Designing a minibinder against Alt a 7

Alt a 7 is a minor allergen of the mould Alternaria alternata. The site addressed here was made mostly of loops and short helical stretches, and the binder was a 91-residue protein with four helices.

Target sequence: MAPKIAIVYYSMYGHIKKMADAELKGIQEAGGDAKLFQVAETLPQEVLDKMYAPPKDSSVPVLEDPAVLEEFDGILFGIPTRYGNFPAQFKTFWDKTGKQWQQGAFWGKYAGVFVSTGTLGGGQETTAITSMSTLVDHGFIYVPLGYKTAFSMLANLDEVHGGSPWGAGTFSAGDGSRQPSELELNIAQAQGKAFYEAVAKAHQ

Starting binder: SNVLESLETFADYRYDPDAEDEVVADFAEEALEDFREALPGNPEAEELLEEGEEILEEIQKGDLSEEELQELLDELAEVIFDIFAVFKKEQ

At the start, binder helix 1 ran from the target's G174/D175 loop, past R82 and Y83, to a nonpolar patch formed by L43, V47 and M51. Helix 2 touched target Y83, and helix 4 lay against target K50, M51, Y52 and D175. All structures and binding effects here were computed, and it would take experiments to confirm them. Each round added substitutions to the best design so far, which I call the working design, and was judged against it.

In round 1, after D12E/Q60R, the binder was predicted to bind more tightly. Binder D12, on helix 1, had rested against target A88 and hydrogen bonded to Q89. Glutamate kept both contacts and also reached target R82, forming a salt bridge. Binder E5 settled against target Y83, while binder E30 lost its hydrogen bond to that tyrosine. Position 60, on helix 3, made no lasting target contact, so the longer reach of E12 was the likelier cause, although the two were not separated here. Both substitutions were carried forward.

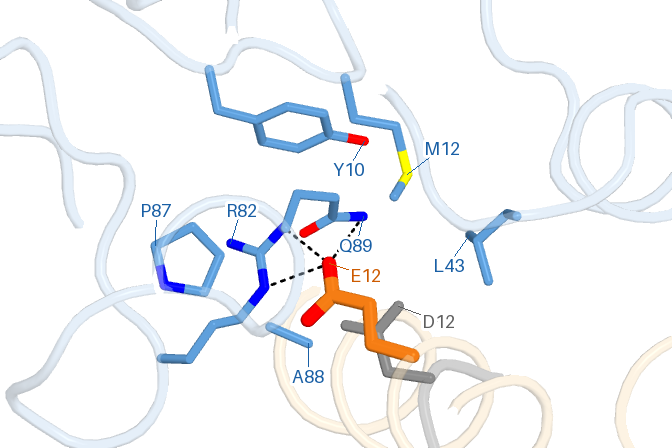
D12E, with the old side chain in gray, the new one in orange, and target residues including R82, A88 and Q89 in blue. Here and below, any dashes link polar atoms that lie close in one sampled model; only those that persist from model to model count as bonds in the text.

In round 2, the model suggested that L4M/E5L/F27Y/L69T probably left recognition of the target intact. Methionine at binder position 4 sat against target Y13 and D175 as leucine had, and kept the backbone hydrogen bond to G174. Binder L5 still touched target R82 and Y83 but could not make glutamate's hydrogen bond to the Y83 backbone. Binder Y27 kept a ring against Y83, and position 69 was off the interface. New contacts from binder S1 and A85 may have offset the lost bond. The working design stayed as it was.

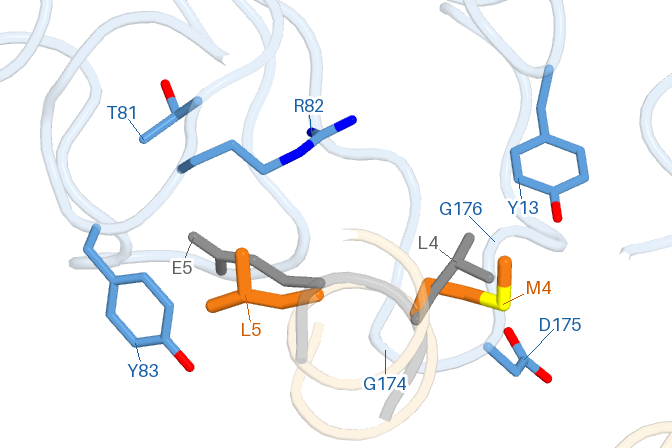
L4M and E5L beside target Y13, R82, Y83, G174 and D175.

In round 3, the E53D/E78N form was computed to perform on a par with the working design. On helix 4, binder E78 had formed a salt bridge with target K50, and asparagine replaced it with a neutral hydrogen bond. Binder position 53 did not engage the target. A few contacts appeared elsewhere, but the simplest reading was that a charge opposite K50 added little, as is common for exposed lysines. Neither substitution was kept.

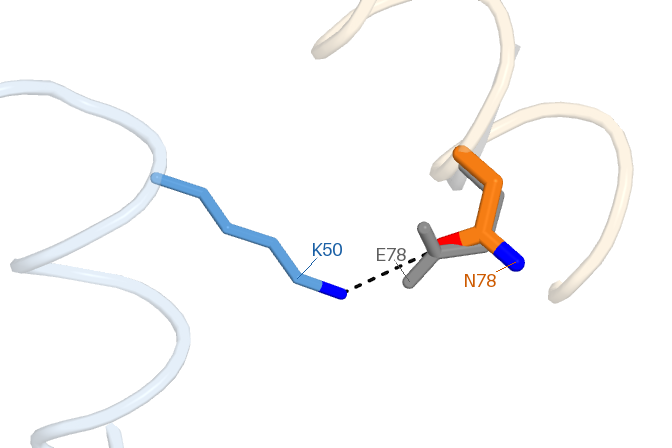
E78N next to target K50.

In round 4, the E8W/T9N/E30I/E78R variant was predicted to be a far weaker binder than the working design. Binder E8 had lain among target M12, Y13 and M51 and paired with R82. Tryptophan found nonpolar contacts there, including target Y10 and P80, but gave up the salt bridge, and nearby binder E5 lost its hold on R82 and Y83. Binder N9 gained hydrogen bonds to those same target residues, I30 no longer reached Y83, and R78 lost the pairing with target K50. A bulky ring disrupting the acidic groups around R82 was a plausible cause, though not an isolated one. The set was dropped.

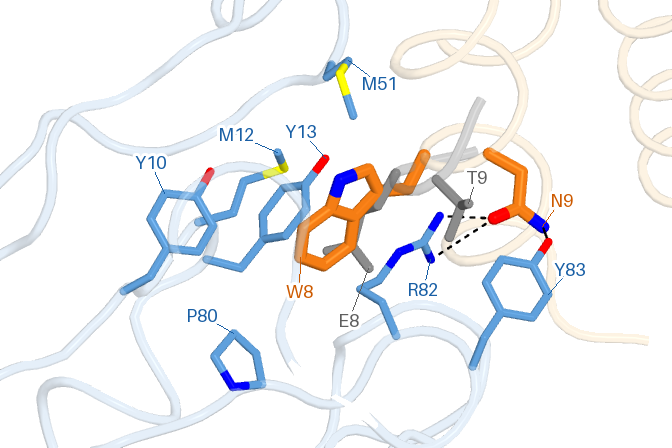
E8W and T9N among target Y10, M12, M51, R82 and Y83.

In round 5, N2L/F27V/E78Y/K88W was modelled as detrimental to binding. Binder L2 picked up target T119, and W88 leaned on target Y52 as lysine had. However, binder V27 only grazed target Y83, where phenylalanine had made firm contact, and Y78 lost the salt bridge to target K50. Binder E5 also loosened against R82 and Y83, although E30 regained its hydrogen bond. Since removing the charge at 78 had been tolerated in round 3, the missing ring at 27 was a reasonable suspect. Nothing was carried forward.

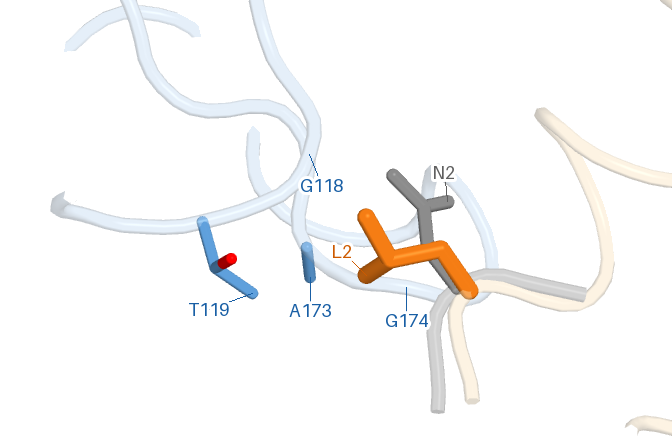
N2L near target G118, T119, A173 and G174.

In round 6, with L4M/E20D/K61R/E90V included, the binder was expected to outbind the working design slightly. Only position 4 touched the target, and methionine reproduced leucine's contacts with target Y13, D175 and the G174 backbone. The other substitutions, in a loop and on helices 3 and 4, had no steady partner on the target. A flexible methionine may have fitted a little better, but the contacts did not explain the gain. All four entered the working design.

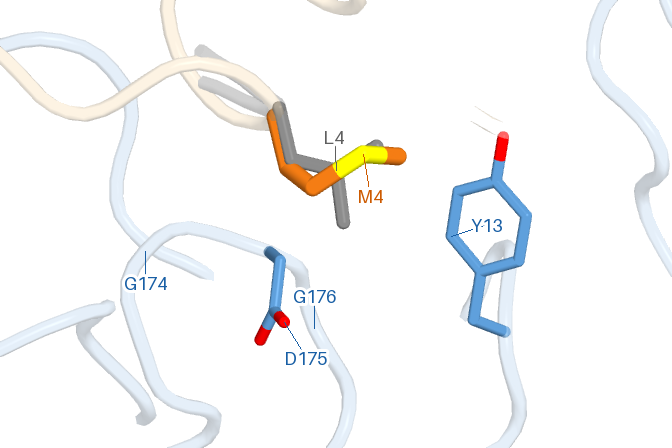
L4M with target Y13, G174, D175 and G176.

In round 7, after E5V/E12Q/Y15I/F27V, the binder was predicted to bind much more loosely. Glutamine at binder position 12 had glutamate's length without its charge, and it left target R82, A88 and Q89 for T42 and L43. Binder V5 lost the hydrogen bond to the target Y83 backbone, I15 no longer reached target V47, and V27 lost Y83. The backbone bonds from binder V3 and M4 to target G174 also disappeared, suggesting that helix 1 had shifted. No single substitution could be blamed, and all were discarded.

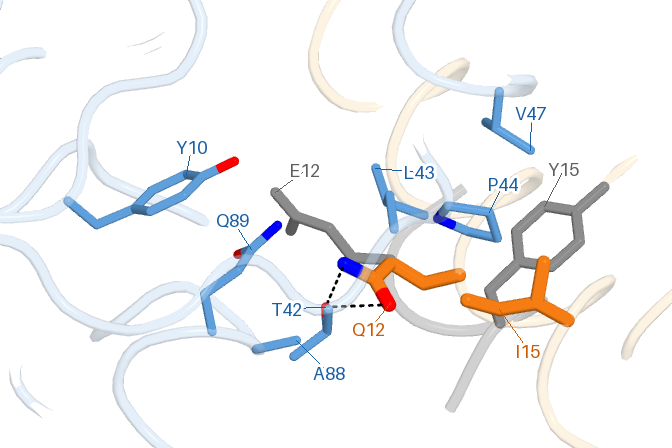
E12Q and Y15I near target T42, L43, P44, V47 and Q89.

In round 8, by the model's estimate, D16N/E30D/D34N/K89R probably left recognition unchanged. On helix 2, binder E30 had only brushed target Y83, whereas the shorter aspartate hydrogen bonded to it. The other three positions stayed clear of the target. An exposed hydrogen bond competes with water, which may be why this one brought no evident benefit. The working design was retained.

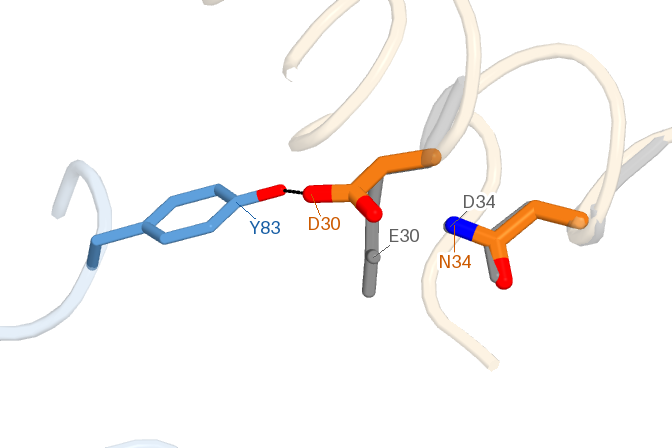
E30D and D34N with target Y83.

In round 9, the E5L/E71A form was computed to perform far worse than the working design. Leucine again touched target R82 and Y83 without the hydrogen bond to the backbone, and binder position 71 was off the interface. This time binder E8 and E12 also lost their close packing against R82, E8 left target Y13, and E12 came near the like-charged target E41. E5L had been tolerated in round 2 among different substitutions, so the missing bond alone could not account for the drop. Its cost seemed to depend on whether the neighbouring glutamates stayed in place. The pair was rejected.

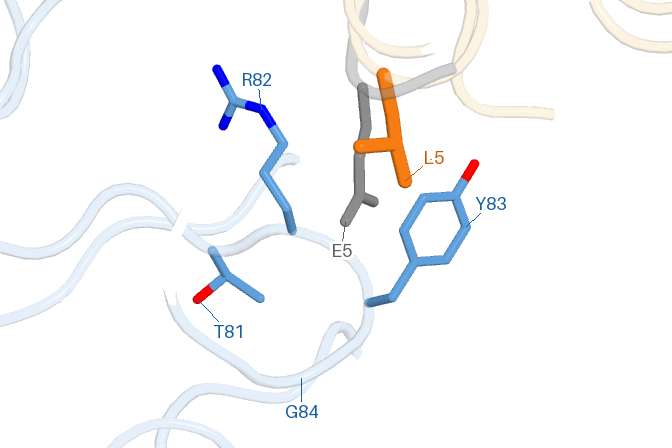
E5L beside target T81, R82, Y83 and G84.

In round 10, E12D/R14M/E53D/F81L was predicted to be detrimental to binding. Binder D12 kept the salt bridge to target R82 and the hydrogen bond to Q89, but neither it nor binder E5 still packed against the arginine. On helix 4, F81 had covered target V47, K50 and M51, while leucine reached only K50. Binder positions 14 and 53 made no target contact. Both smaller interface residues gave up packing, so either could have contributed. The substitutions were not kept.

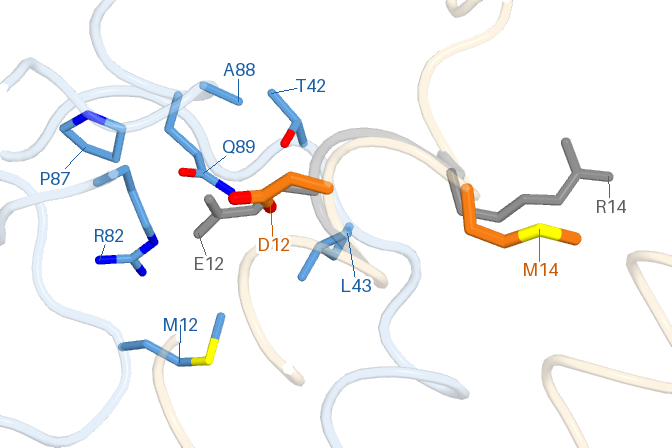
E12D and R14M with target residues including L43, R82, A88 and Q89.

In round 11, the S6W/A11V/F27L/F81V variant was modelled as a far weaker binder. It could not be placed reliably on the target, so only the old contacts offered clues. Binder A11 had fitted against target L43 and M51, where a branched valine may have lacked room. Binder F27 and F81 had supplied rings to target Y83 and the V47/M51 patch, and S6 had only skimmed Y83. Crowding on helix 1 combined with lost aromatic packing was one possible explanation. The variant was set aside.

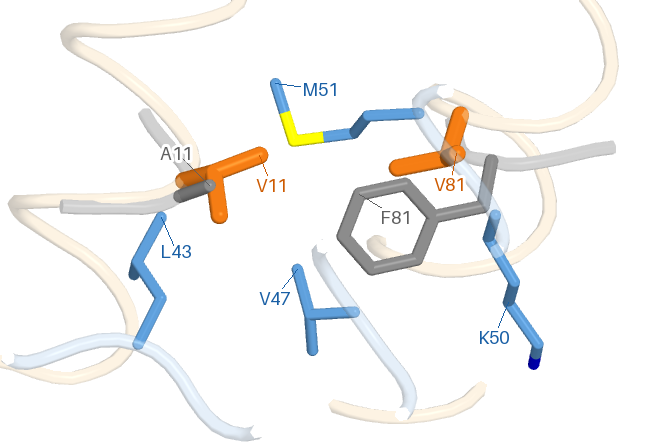
A11V and F81V with target L43, V47, K50 and M51.

In round 12, with M4L/E12D/F27H/E30D included, the binder was expected to underperform the working design. Binder L4 kept methionine's contacts, H27 still lay against target Y83, and D30 remained at that residue's fringe. As in round 10, binder D12 held the salt bridge but lost its packing on target R82. Binder V3 also lost its backbone bond to target G174, and E8 left target Y13. This added support for glutamate at 12, without isolating it. The working design did not change.

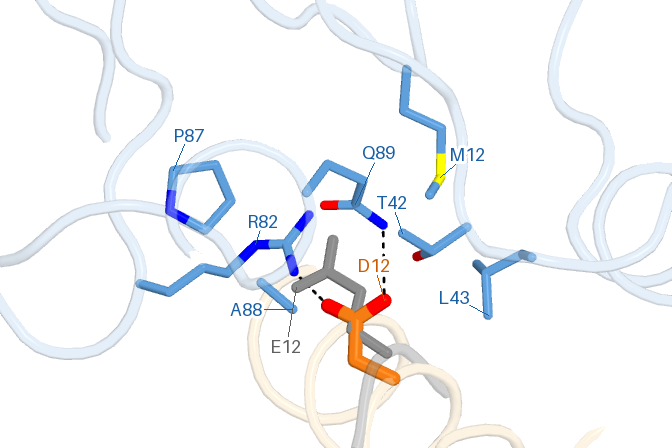
E12D among target M12, L43, R82, A88 and Q89.

In round 13, after Y13E/E30D/E58Q/E78N, the binder was predicted to bind slightly more tightly. The binder's own Y13, distinct from the target's, had no steady target contact, nor did its replacement or position 58. Binder D30 hydrogen bonded to target Y83, and M4 gained packing against target G174. Binder E78 was no longer engaging target K50 by this stage, and asparagine touched it only lightly. E30D and E78N had each appeared in neutral rounds, so the source of the small gain was uncertain. All four were carried forward.

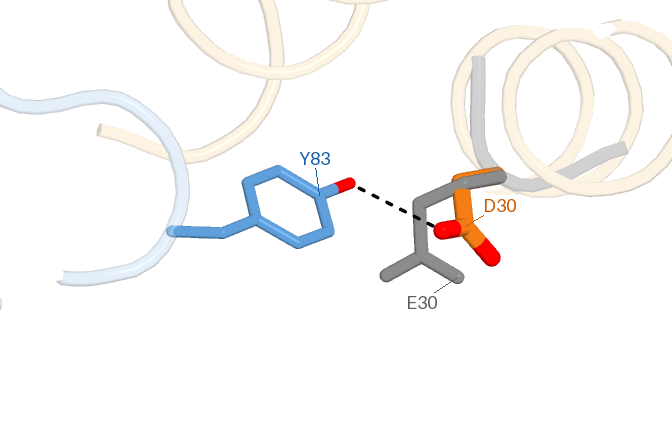
E30D next to target Y83.

In round 14, according to the model, N78D/Q91N probably left recognition as it was. Binder D78 formed a salt bridge with target K50, while shortening the terminal residue removed a faint contact with target D175. This agreed with round 3, since neither losing nor gaining the K50 salt bridge came with a clear change. The pair was not adopted.

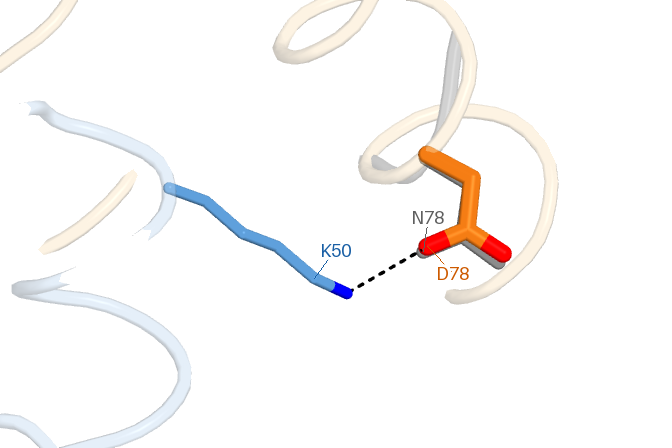
N78D next to target K50.

In round 15, the S1L/A11I/E12W/Y15I form was computed to perform far worse than the working design, and no trustworthy bound arrangement emerged. Binder S1 had been marginal, but A11 had sat against target L43 and M51, E12 had bonded to R82 and Q89, and Y15 had covered L43, P44 and V47. Tryptophan could not supply the charge at 12, and the added bulk at 11 and 12 probably kept helix 1 from seating. These substitutions were discarded.

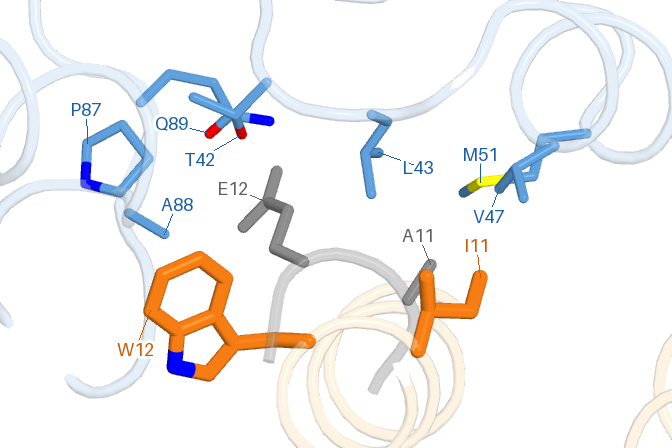
E12W and A11I with target residues including L43, M51, A88 and Q89.

The best design overall was the one from round 13, predicted to bind far better than the start. It carried D12E/Q60R from round 1, L4M/E20D/K61R/E90V from round 6 and Y13E/E30D/E58Q/E78N from round 13.

Final binder: SNVMESLETFAEERYDPDADDEVVADFAEDALEDFREALPGNPEAEELLEEGEEILEQIRRGDLSEEELQELLDELANVIFDIFAVFKKVQ

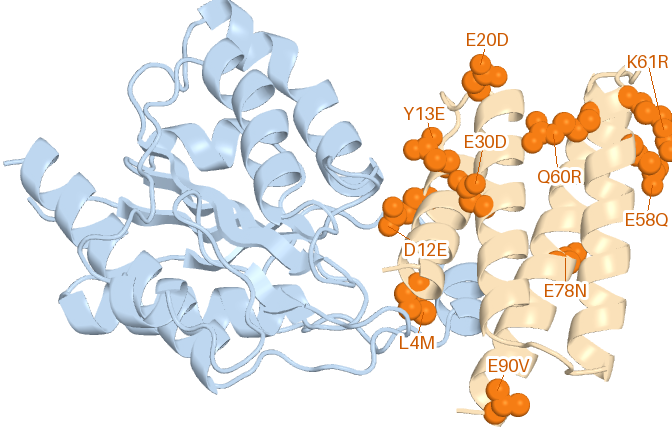
The final complex, with the target in pale blue, the binder in pale orange and the side chains that differ from the start as orange spheres.

Taken together, the predictions favored an acidic face on binder helix 1 around target R82. That meant glutamate at 8 and 12 for the salt bridges, with E12 also bonding to target Q89, and glutamate at 5 for the target Y83 backbone. Designs with a shorter, neutral or bulky residue at 12 all fared worse, as did the one with tryptophan at 8, and a nonpolar residue at 5 was tolerated in only one setting. At the start of that helix, the favored designs kept backbone bonds from positions 3 and 4 to target G174, with methionine or leucine at 4 against target Y13.

Around this polar centre, the predictions favored a small alanine at binder position 11 and aromatic rings at 15, 81 and 84 over the target's L43/V47/M51/Y52 surface, plus phenylalanine or tyrosine at 27 against target Y83. Enlarging 11 or trading the rings at 15, 27 or 81 for aliphatic side chains always accompanied weaker predicted binding, though each was tried only alongside other changes. The salt bridge from 78 to target K50 and the hydrogen bond from 30 to target Y83 looked optional, and worth less than keeping the glutamates and rings in place.